# Substitutions in a minibinder against an XRE-family HTH domain

The target is the XRE-family helix-turn-helix (HTH) domain of a DNA-binding transcriptional regulator from Halobacteroidaceae.

Target sequence: MLLKHRLKQLRTEKKLTQKELGDHLELTPATISFYEIGRRTPDYETLINISNYFDVSLDYLLGKTHIRNSQTAKYLKDLPSKIVNELSSEPENLNKLMQTIYVAKKNNIQIKGLVKVIESVINAIP

Starting binder sequence: MPFDGYTEEEIEEYYELLQEYFDELLEEAKEYEPGISEAREDELMEAAEELAAEENRRRIRRRRGQ

Predicted complex (target, then binder):
Amino acid sequence: MLLKHRLKQLRTEKKLTQKELGDHLELTPATISFYEIGRRTPDYETLINISNYFDVSLDYLLGKTHIRNSQTAKYLKDLPSKIVNELSSEPENLNKLMQTIYVAKKNNIQIKGLVKVIESVINAIP
Amino acid sequence: MPFDGYTEEEIEEYYELLQEYFDELLEEAKEYEPGISEAREDELMEAAEELAAEENRRRIRRRRGQ
């Protein structure tokens, strides 16, 4: 997956205009548009700024992984393999699940109960 | 473009239009201008953005019966 597709997806998810994103990253709207159609490539410092703004890894931005954030990827071992296998066909669902578990652990919510509920939903899918 | 209320197909159509308009403006500019600066490319992209947004909205209105 190319940088242009991931940048477009991330901006659209936050419902930002190119101008609004550019204001956060100190870039013009035209520069954002060039990145999103693949006619320009951000330099290394700009890539780091993008990764920090969206809280995603450089590896994700550059298409080397489907996992958005390596800090949350470590929770894959806390998930039942059946859930991981079912969600792996759509990596964004897996990313959402890992982020949800991260937030729950950060707020001292017992994950075992949440995993059981999720497992029940997955097992009900044909 | 914030794309609020747009379908995935409508968003993709915007980017197709943007790329087409930018290509057309760039090709025309190259016929009359030796060497296109980065600042000039930015101007062409800004124009393409306006054209693509206008055409995208027009097509959406027509499909939705407005």
């Amino acid at each position: 997956m190319l940088l242009k597709h991931r940048l477009k997806q991330l901006r659209t998810e936050k419902k930002l205009t190119q101008k609004e994103l550019g204001d956060h990253l100190e870039l013009t709207p035209a520069t954002i548009s060039f990145y999103e159609i693949g006619r320009r490539t951000p330099d290394y410092e700009t890539l780091i700024n993008i990764s920090n703004y969206f809280d995603v890894s450089l590896d994700y931005l550059l298409g080397k992984t489907h996992i958005r954030n390596s800090q949350t990827a470590k929770y894959l071992k806390d998930l039942p393999s059946k859930i991981v296998n079912e969600l792996s066909s759509e990596p964004e669902n897996l990313n959402k699940l890992m982020q949800t578990i991260y937030v729950a652990k950060k707020n001292n919510i017992q994950i075992k109960g949440l995993v059981k509920v999720i497992e029940s939903v997955i097992n009900a899918i044909p | 473009m914030p794309f609020d209320g747009y379908t995935e197909e409508e968003i993709e159509e915007y980017y197709e239009l943007l790329q087409e308009y930018f290509d057309e403006l760039l090709e025309e500019a190259k016929e009359y201008e030796p060497g296109i600066s980065e600042a000039r490319e930015d101007e062409l992209m800004e124009a393409a953005e306006e054209l693509a947004a206008e055409e995208n909205r027009r097509r959406i209105r027509r499909r939705r019966g407005q």

Every structure and outcome here comes from computational prediction, not from an assay.

## Mutant 1

Problem: The parent, meaning the best design so far, is initially the starting binder. Is its E9A mutant a stronger binder?

Solution: No, it is predicted to bind about as well. Position 9, in the binder's first helix, makes no lasting target contact as either glutamate or alanine. The parent stays.

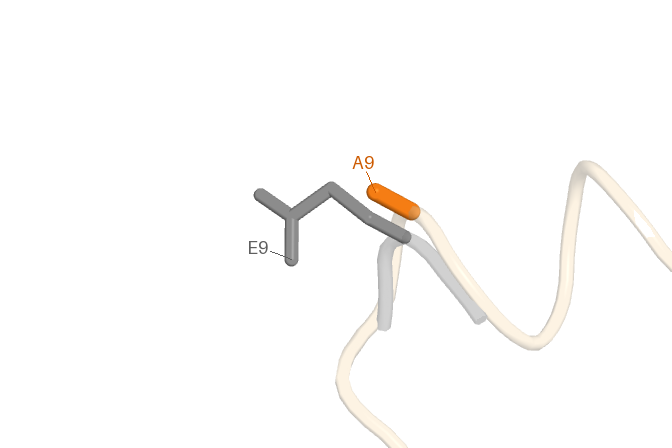
E9A, with no target residue close enough to draw; close-ups show the old side chain in gray, the new one in orange and target residues in blue. Each close-up shows one of several predicted models, with close polar atoms joined by dashes; some don't hold up in repeat predictions, and the text doesn't count them.

## Mutant 2

Problem: How does binding shift, if at all, with Y15L+D42F?

Solution: Predicted binding shifts sharply downward, and the mutant has no reliable pose. In the parent, Tyr15 of the first helix lies against the target's Lys8 and Glu36 and hydrogen-bonds to Arg11 and Glu36. Asp42, in the second helix, touches the target's Ala30 and forms a salt bridge with Arg40. Leucine and phenylalanine cannot supply those polar bonds, so either substitution could be responsible. Neither is kept.

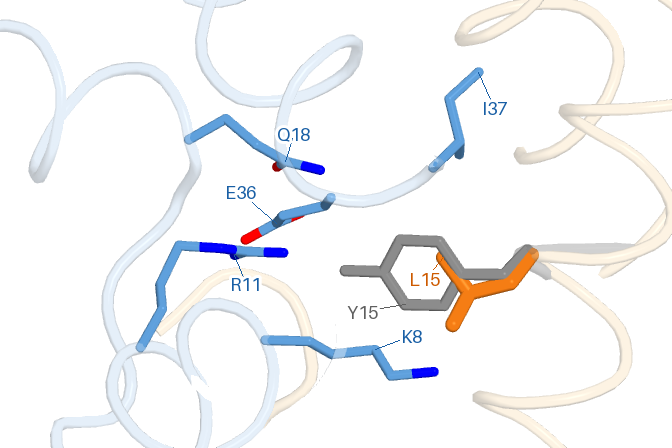
Y15L laid onto the parent's pose, with target Lys8, Arg11, Gln18, Glu36 and Ile37.

## Mutant 3

Problem: Does P2N improve or worsen binding?

Solution: It improves predicted binding. Pro2, in the binder's N-terminal loop, rests on the target's Thr17. Asn2 instead lies against the target's Lys15 and hydrogen-bonds to its backbone, while the binder's Asp4 also gains contact with Lys15. An amide can donate a hydrogen bond where proline cannot, which plausibly anchors the loop. This mutant becomes the parent.

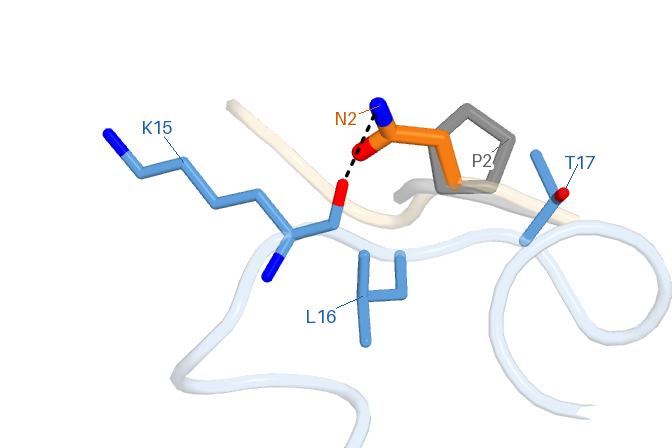
P2N beside target Lys15, Leu16 and Thr17.

## Mutant 4

Problem: Is the L18F mutant a stronger binder?

Solution: No, it is predicted to be much weaker, with no dependable pose. Leu18, in the first helix, only grazes the target's Ser33 and Ile37, so lost contacts explain little. A rigid aromatic ring may crowd the interface or disturb the binder's own packing. Leu18 stays.

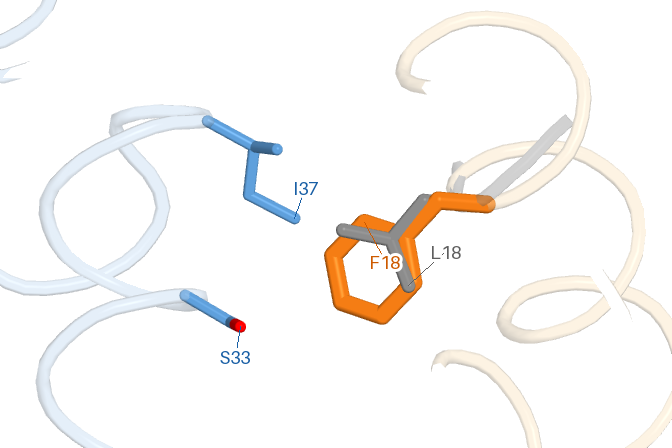
L18F laid onto the parent's pose, with target Ser33 and Ile37.

## Mutant 5

Problem: What happens to binding with G35P+E49M?

Solution: Predicted binding shifts strongly upward. Glu49, in the second helix, touches and hydrogen-bonds to the target's Ser33. Met49 gives up that bond but packs across Gln18, Pro29 and Ser33, a patch that seems to suit a flexible, nonpolar side chain. Binder position 35, between the helices, has no persistent target contact before or after, though proline could stiffen the loop. The shares of the two substitutions are unresolved, and both pass into the new parent.

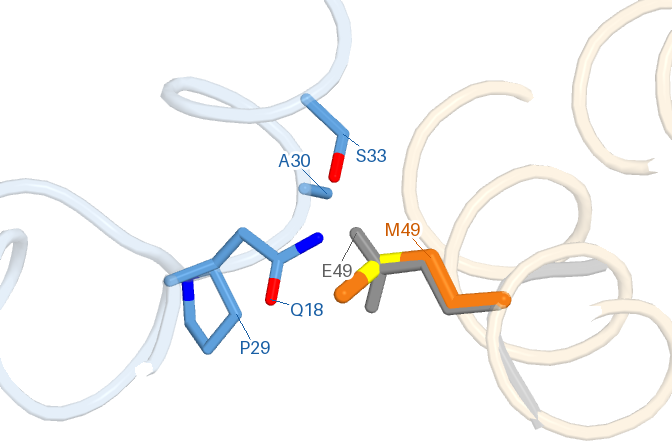
E49M among target Gln18, Pro29, Ala30 and Ser33.

## Mutant 6

Problem: Does Q19E help or hurt binding?

Solution: Neither; the prediction looks neutral. Gln19, in the first helix, lies against the target's Ile37. Glu19 keeps that contact and adds a salt bridge to the target's Arg39. The new pairing may only repay the cost of drawing water away from the charges. Gln19 stays.

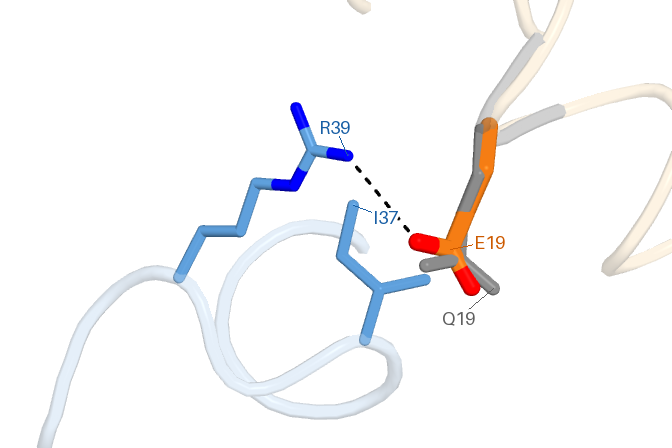
Q19E beside target Ile37 and Arg39.

## Mutant 7

Problem: Is the Q19E+R63A mutant a stronger binder?

Solution: No, its modelled binding is about the same. Glu19 again keeps the contact with the target's Ile37 and pairs with Arg39. Position 63, late in the second helix, engages the target as neither arginine nor alanine. Since Q19E alone is neutral, R63A appears to matter little too. The parent is unchanged.

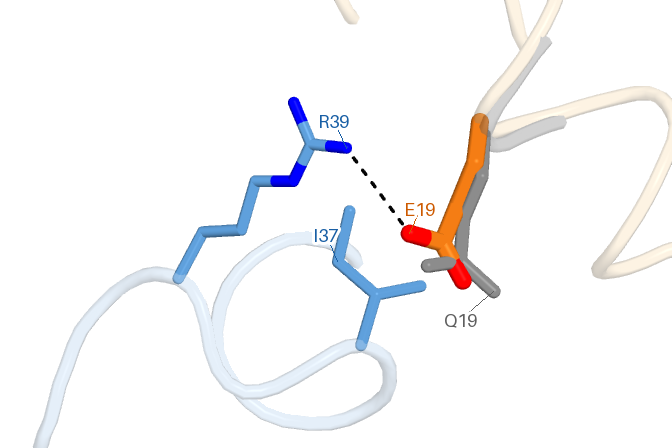
Q19E in the double mutant, beside target Ile37 and Arg39.

## Mutant 8

Problem: Which way, if any, does binding move with D42W?

Solution: It moves far downward in the prediction, and no convincing pose emerges. Asp42 fits against the target's Ala30 and pairs with Arg40. Tryptophan removes the charge and adds considerable bulk, and either could be harmful. This suggests that losing Asp42 may be enough to explain mutant 2. Asp42 stays.

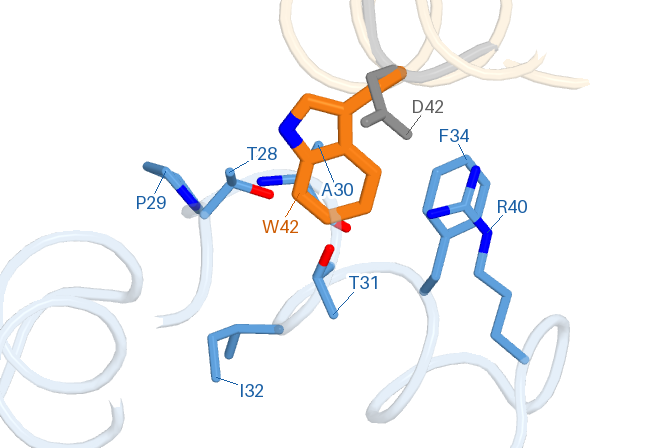
D42W laid onto the parent's pose, with nearby target residues including Ala30, Phe34 and Arg40.

## Mutant 9

Problem: Does I60V improve or worsen binding?

Solution: Neither, according to the prediction. Valine is one carbon smaller than isoleucine, and neither holds a target contact from this position late in the second helix. The parent stays.

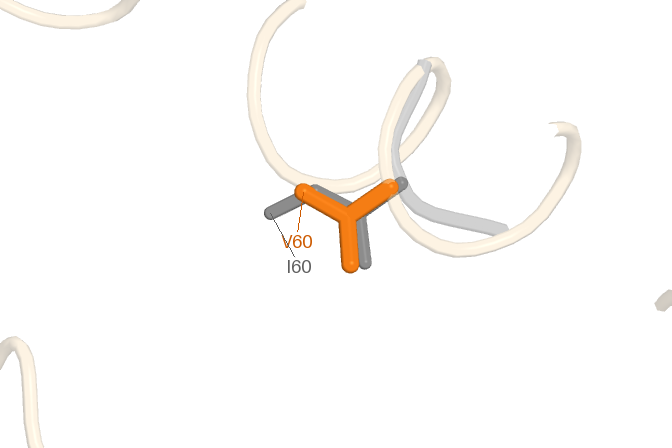
I60V, with no target residue close enough to draw.

## Mutant 10

Problem: Does the E46A mutant bind more strongly?

Solution: No, it is expected to bind about as well. Glu46, in the second helix, touches the target's Ala30, and the shorter alanine loses that contact. The binder's Asp42 and Met45 also cover Ala30, which may make this one dispensable. Glu46 is retained.

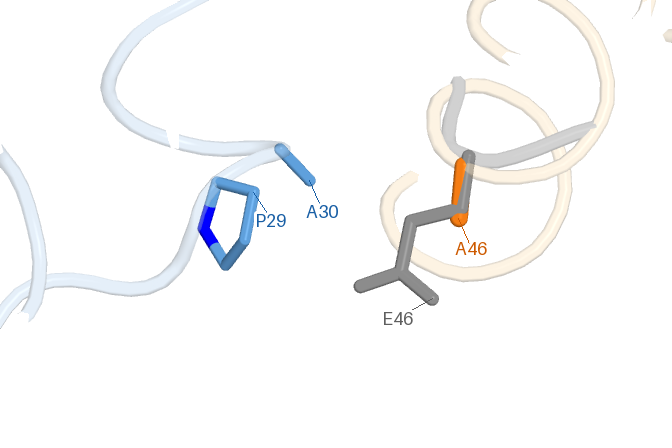
E46A near target Pro29 and Ala30.

## Mutant 11

Problem: How does binding shift, if at all, with M49Q?

Solution: Predicted binding shifts downward. Gln49 still touches the target's Pro29 and Ser33, and adds hydrogen bonds to Ser33 and the Pro29 backbone, but loses methionine's contact with Gln18. Elsewhere, the binder's Phe3 meets the target's Thr12. As glutamine and methionine are similar in length, nonpolar packing seems worth more here than extra hydrogen bonds. Met49 stays.

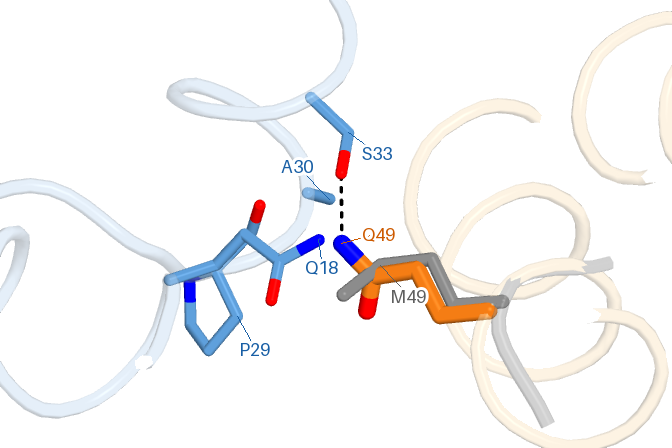
M49Q among target Gln18, Pro29, Ala30 and Ser33.

## Mutant 12

Problem: Is D42P good or bad for binding?

Solution: It greatly worsens predicted binding and leaves the pose uncertain. Proline cannot reproduce Asp42's salt bridge to the target's Arg40, and it tends to disrupt helices. Phenylalanine, tryptophan and proline all remove the negative charge, a plausible common cause, although each also brings a problem of shape. The substitution is dropped.

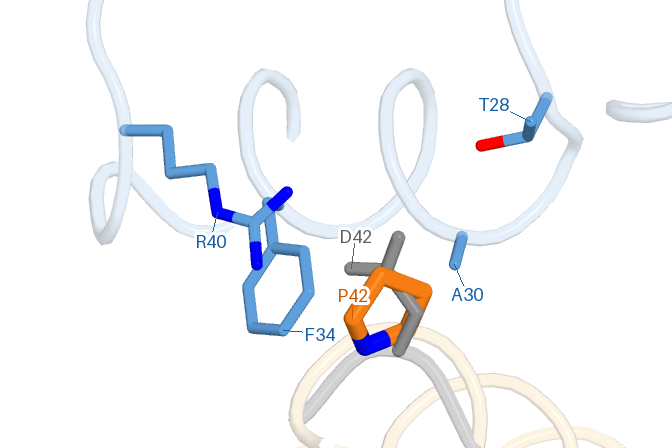
D42P laid onto the parent's pose, with target Thr28, Ala30, Phe34 and Arg40.

## Mutant 13

Problem: Is the M45W mutant a stronger binder?

Solution: No, it is predicted to be far weaker, without a trustworthy pose. From the second helix, Met45 nestles against the target's Ala30, Ser33 and Phe34. Tryptophan is also hydrophobic, but its broad, rigid rings probably cannot fit where a slender chain does. Met45 stays.

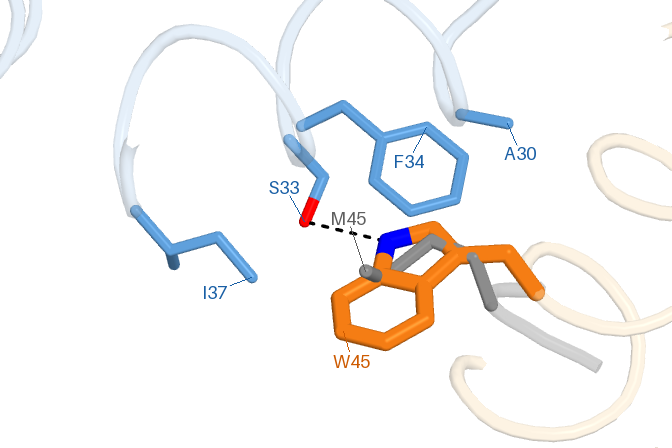
M45W with target Ala30, Ser33, Phe34 and Ile37.

## Mutant 14

Problem: What does P34G+E46L do to binding?

Solution: Predicted binding falls steeply, and the mutant cannot be placed reliably. The binder's Pro34, in the connecting loop, has no lasting target contact, and Glu46's contact with the target's Ala30 appears dispensable from mutant 10. The contacts therefore do not explain the drop. Glycine may loosen the loop, or leucine may pack unfavorably. Neither is kept.

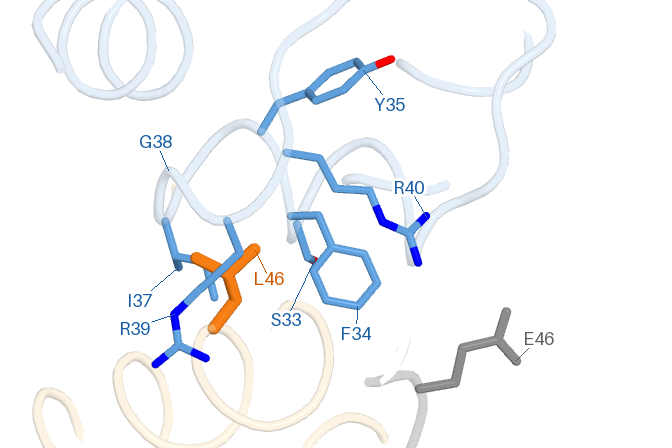
E46L laid onto the parent's pose, with target residues including Ser33, Phe34, Ile37 and Arg40.

## Mutant 15

Problem: Does N2S+M49E improve or worsen binding?

Solution: It worsens predicted binding by a wide margin. Ser2 loses asparagine's hydrogen bond to the target's Lys15 backbone and only brushes Lys15 and Thr17. Glu49 hydrogen-bonds to the target's Ser33 but gives up methionine's packing on Gln18, Pro29 and Ser33. The binder's Tyr14 also loses a hydrogen bond to Gln18. Both substitutions remove apparently useful contacts, so neither can be singled out. The parent stays.

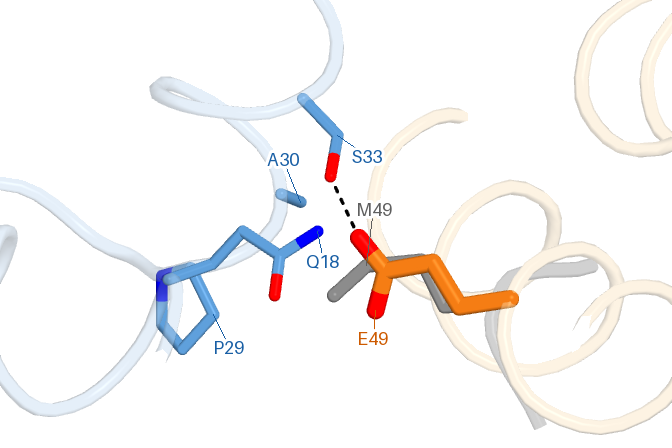
M49E among target Gln18, Pro29, Ala30 and Ser33.

## Mutant 16

Problem: Is the N2Q+D23Y mutant a stronger binder?

Solution: No, its computed binding is much weaker. Gln2 still touches the target's Lys15 but lacks the backbone hydrogen bond, perhaps because its amide sits one carbon farther out. In the first helix, Asp23's salt bridge to the target's Arg39 gives way to a glancing contact from tyrosine. The binder's Phe22 now touches Arg39 and Glu41 pairs with it, evidently without making up the loss. Either substitution could be the cause, and both are dropped.

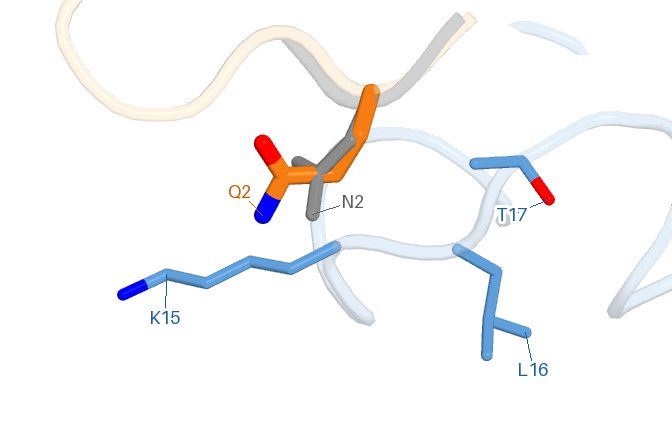
N2Q beside target Lys15, Leu16 and Thr17.

## Mutant 17

Problem: How does binding shift, if at all, with E41Y?

Solution: It shifts far downward in the prediction, with no well-defined pose. Glu41, in the second helix, joins the binder's Glu38 and Asp42 in salt bridges to the target's Arg40. Tyrosine removes one of those charges and introduces a ring that may crowd the cluster. Glu41 stays.

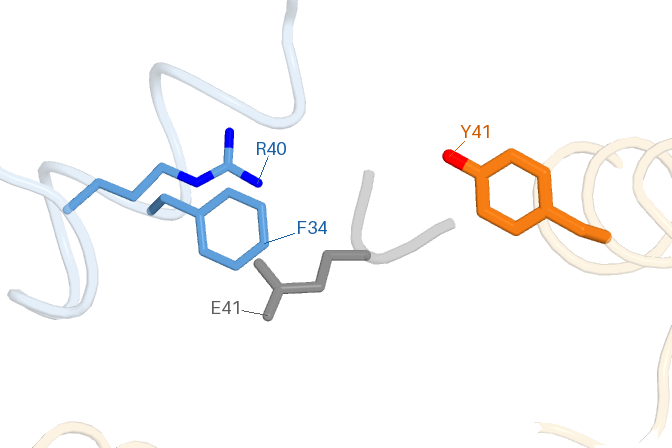
E41Y laid onto the parent's pose, with target Phe34 and Arg40.

## What the target wants from a binder

The best design is mutant 5, carrying P2N+G35P+E49M. It is predicted to bind far better than the starting binder, with a confidently modelled interface.

Final binder sequence: MNFDGYTEEEIEEYYELLQEYFDELLEEAKEYEPPISEAREDELMEAAMELAAEENRRRIRRRRGQ

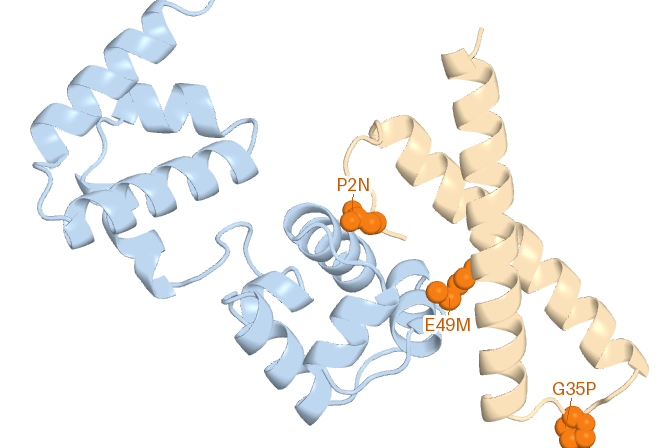
The final complex, with the target in pale blue, the binder in pale orange and side chains that differ from the start as orange spheres.

The predictions favor acidic side chains around the target's Arg40, supplied by the binder's Glu38, Glu41 and Asp42. Single substitutions support the last two. They also favor flexible, nonpolar methionines at binder positions 45 and 49, together covering the target's Gln18, Pro29, Ala30, Ser33 and Phe34. At binder position 2, they favor asparagine, whose short amide reaches the target's Lys15 backbone.

Other contacts are sensible to preserve, though none is tested alone. The binder's Met1 backbone bonds to Arg11 and Gln18, Asp4 pairs with Lys15, Tyr14 bonds to Gln18, Tyr15 bonds to Arg11 and Glu36, Phe22 rests on Phe34, and Asp23 pairs with Arg39. The binder's Pro35 is retained with its own contribution unknown.

The predictions disfavor the bulky aromatics tried at binder positions 18, 41, 42 and 45, proline at 42, and polar replacements for Met49. Trimming side chains at 9, 46, 60 or 63 changes little, and an added salt bridge or hydrogen bond does not by itself promise stronger predicted binding.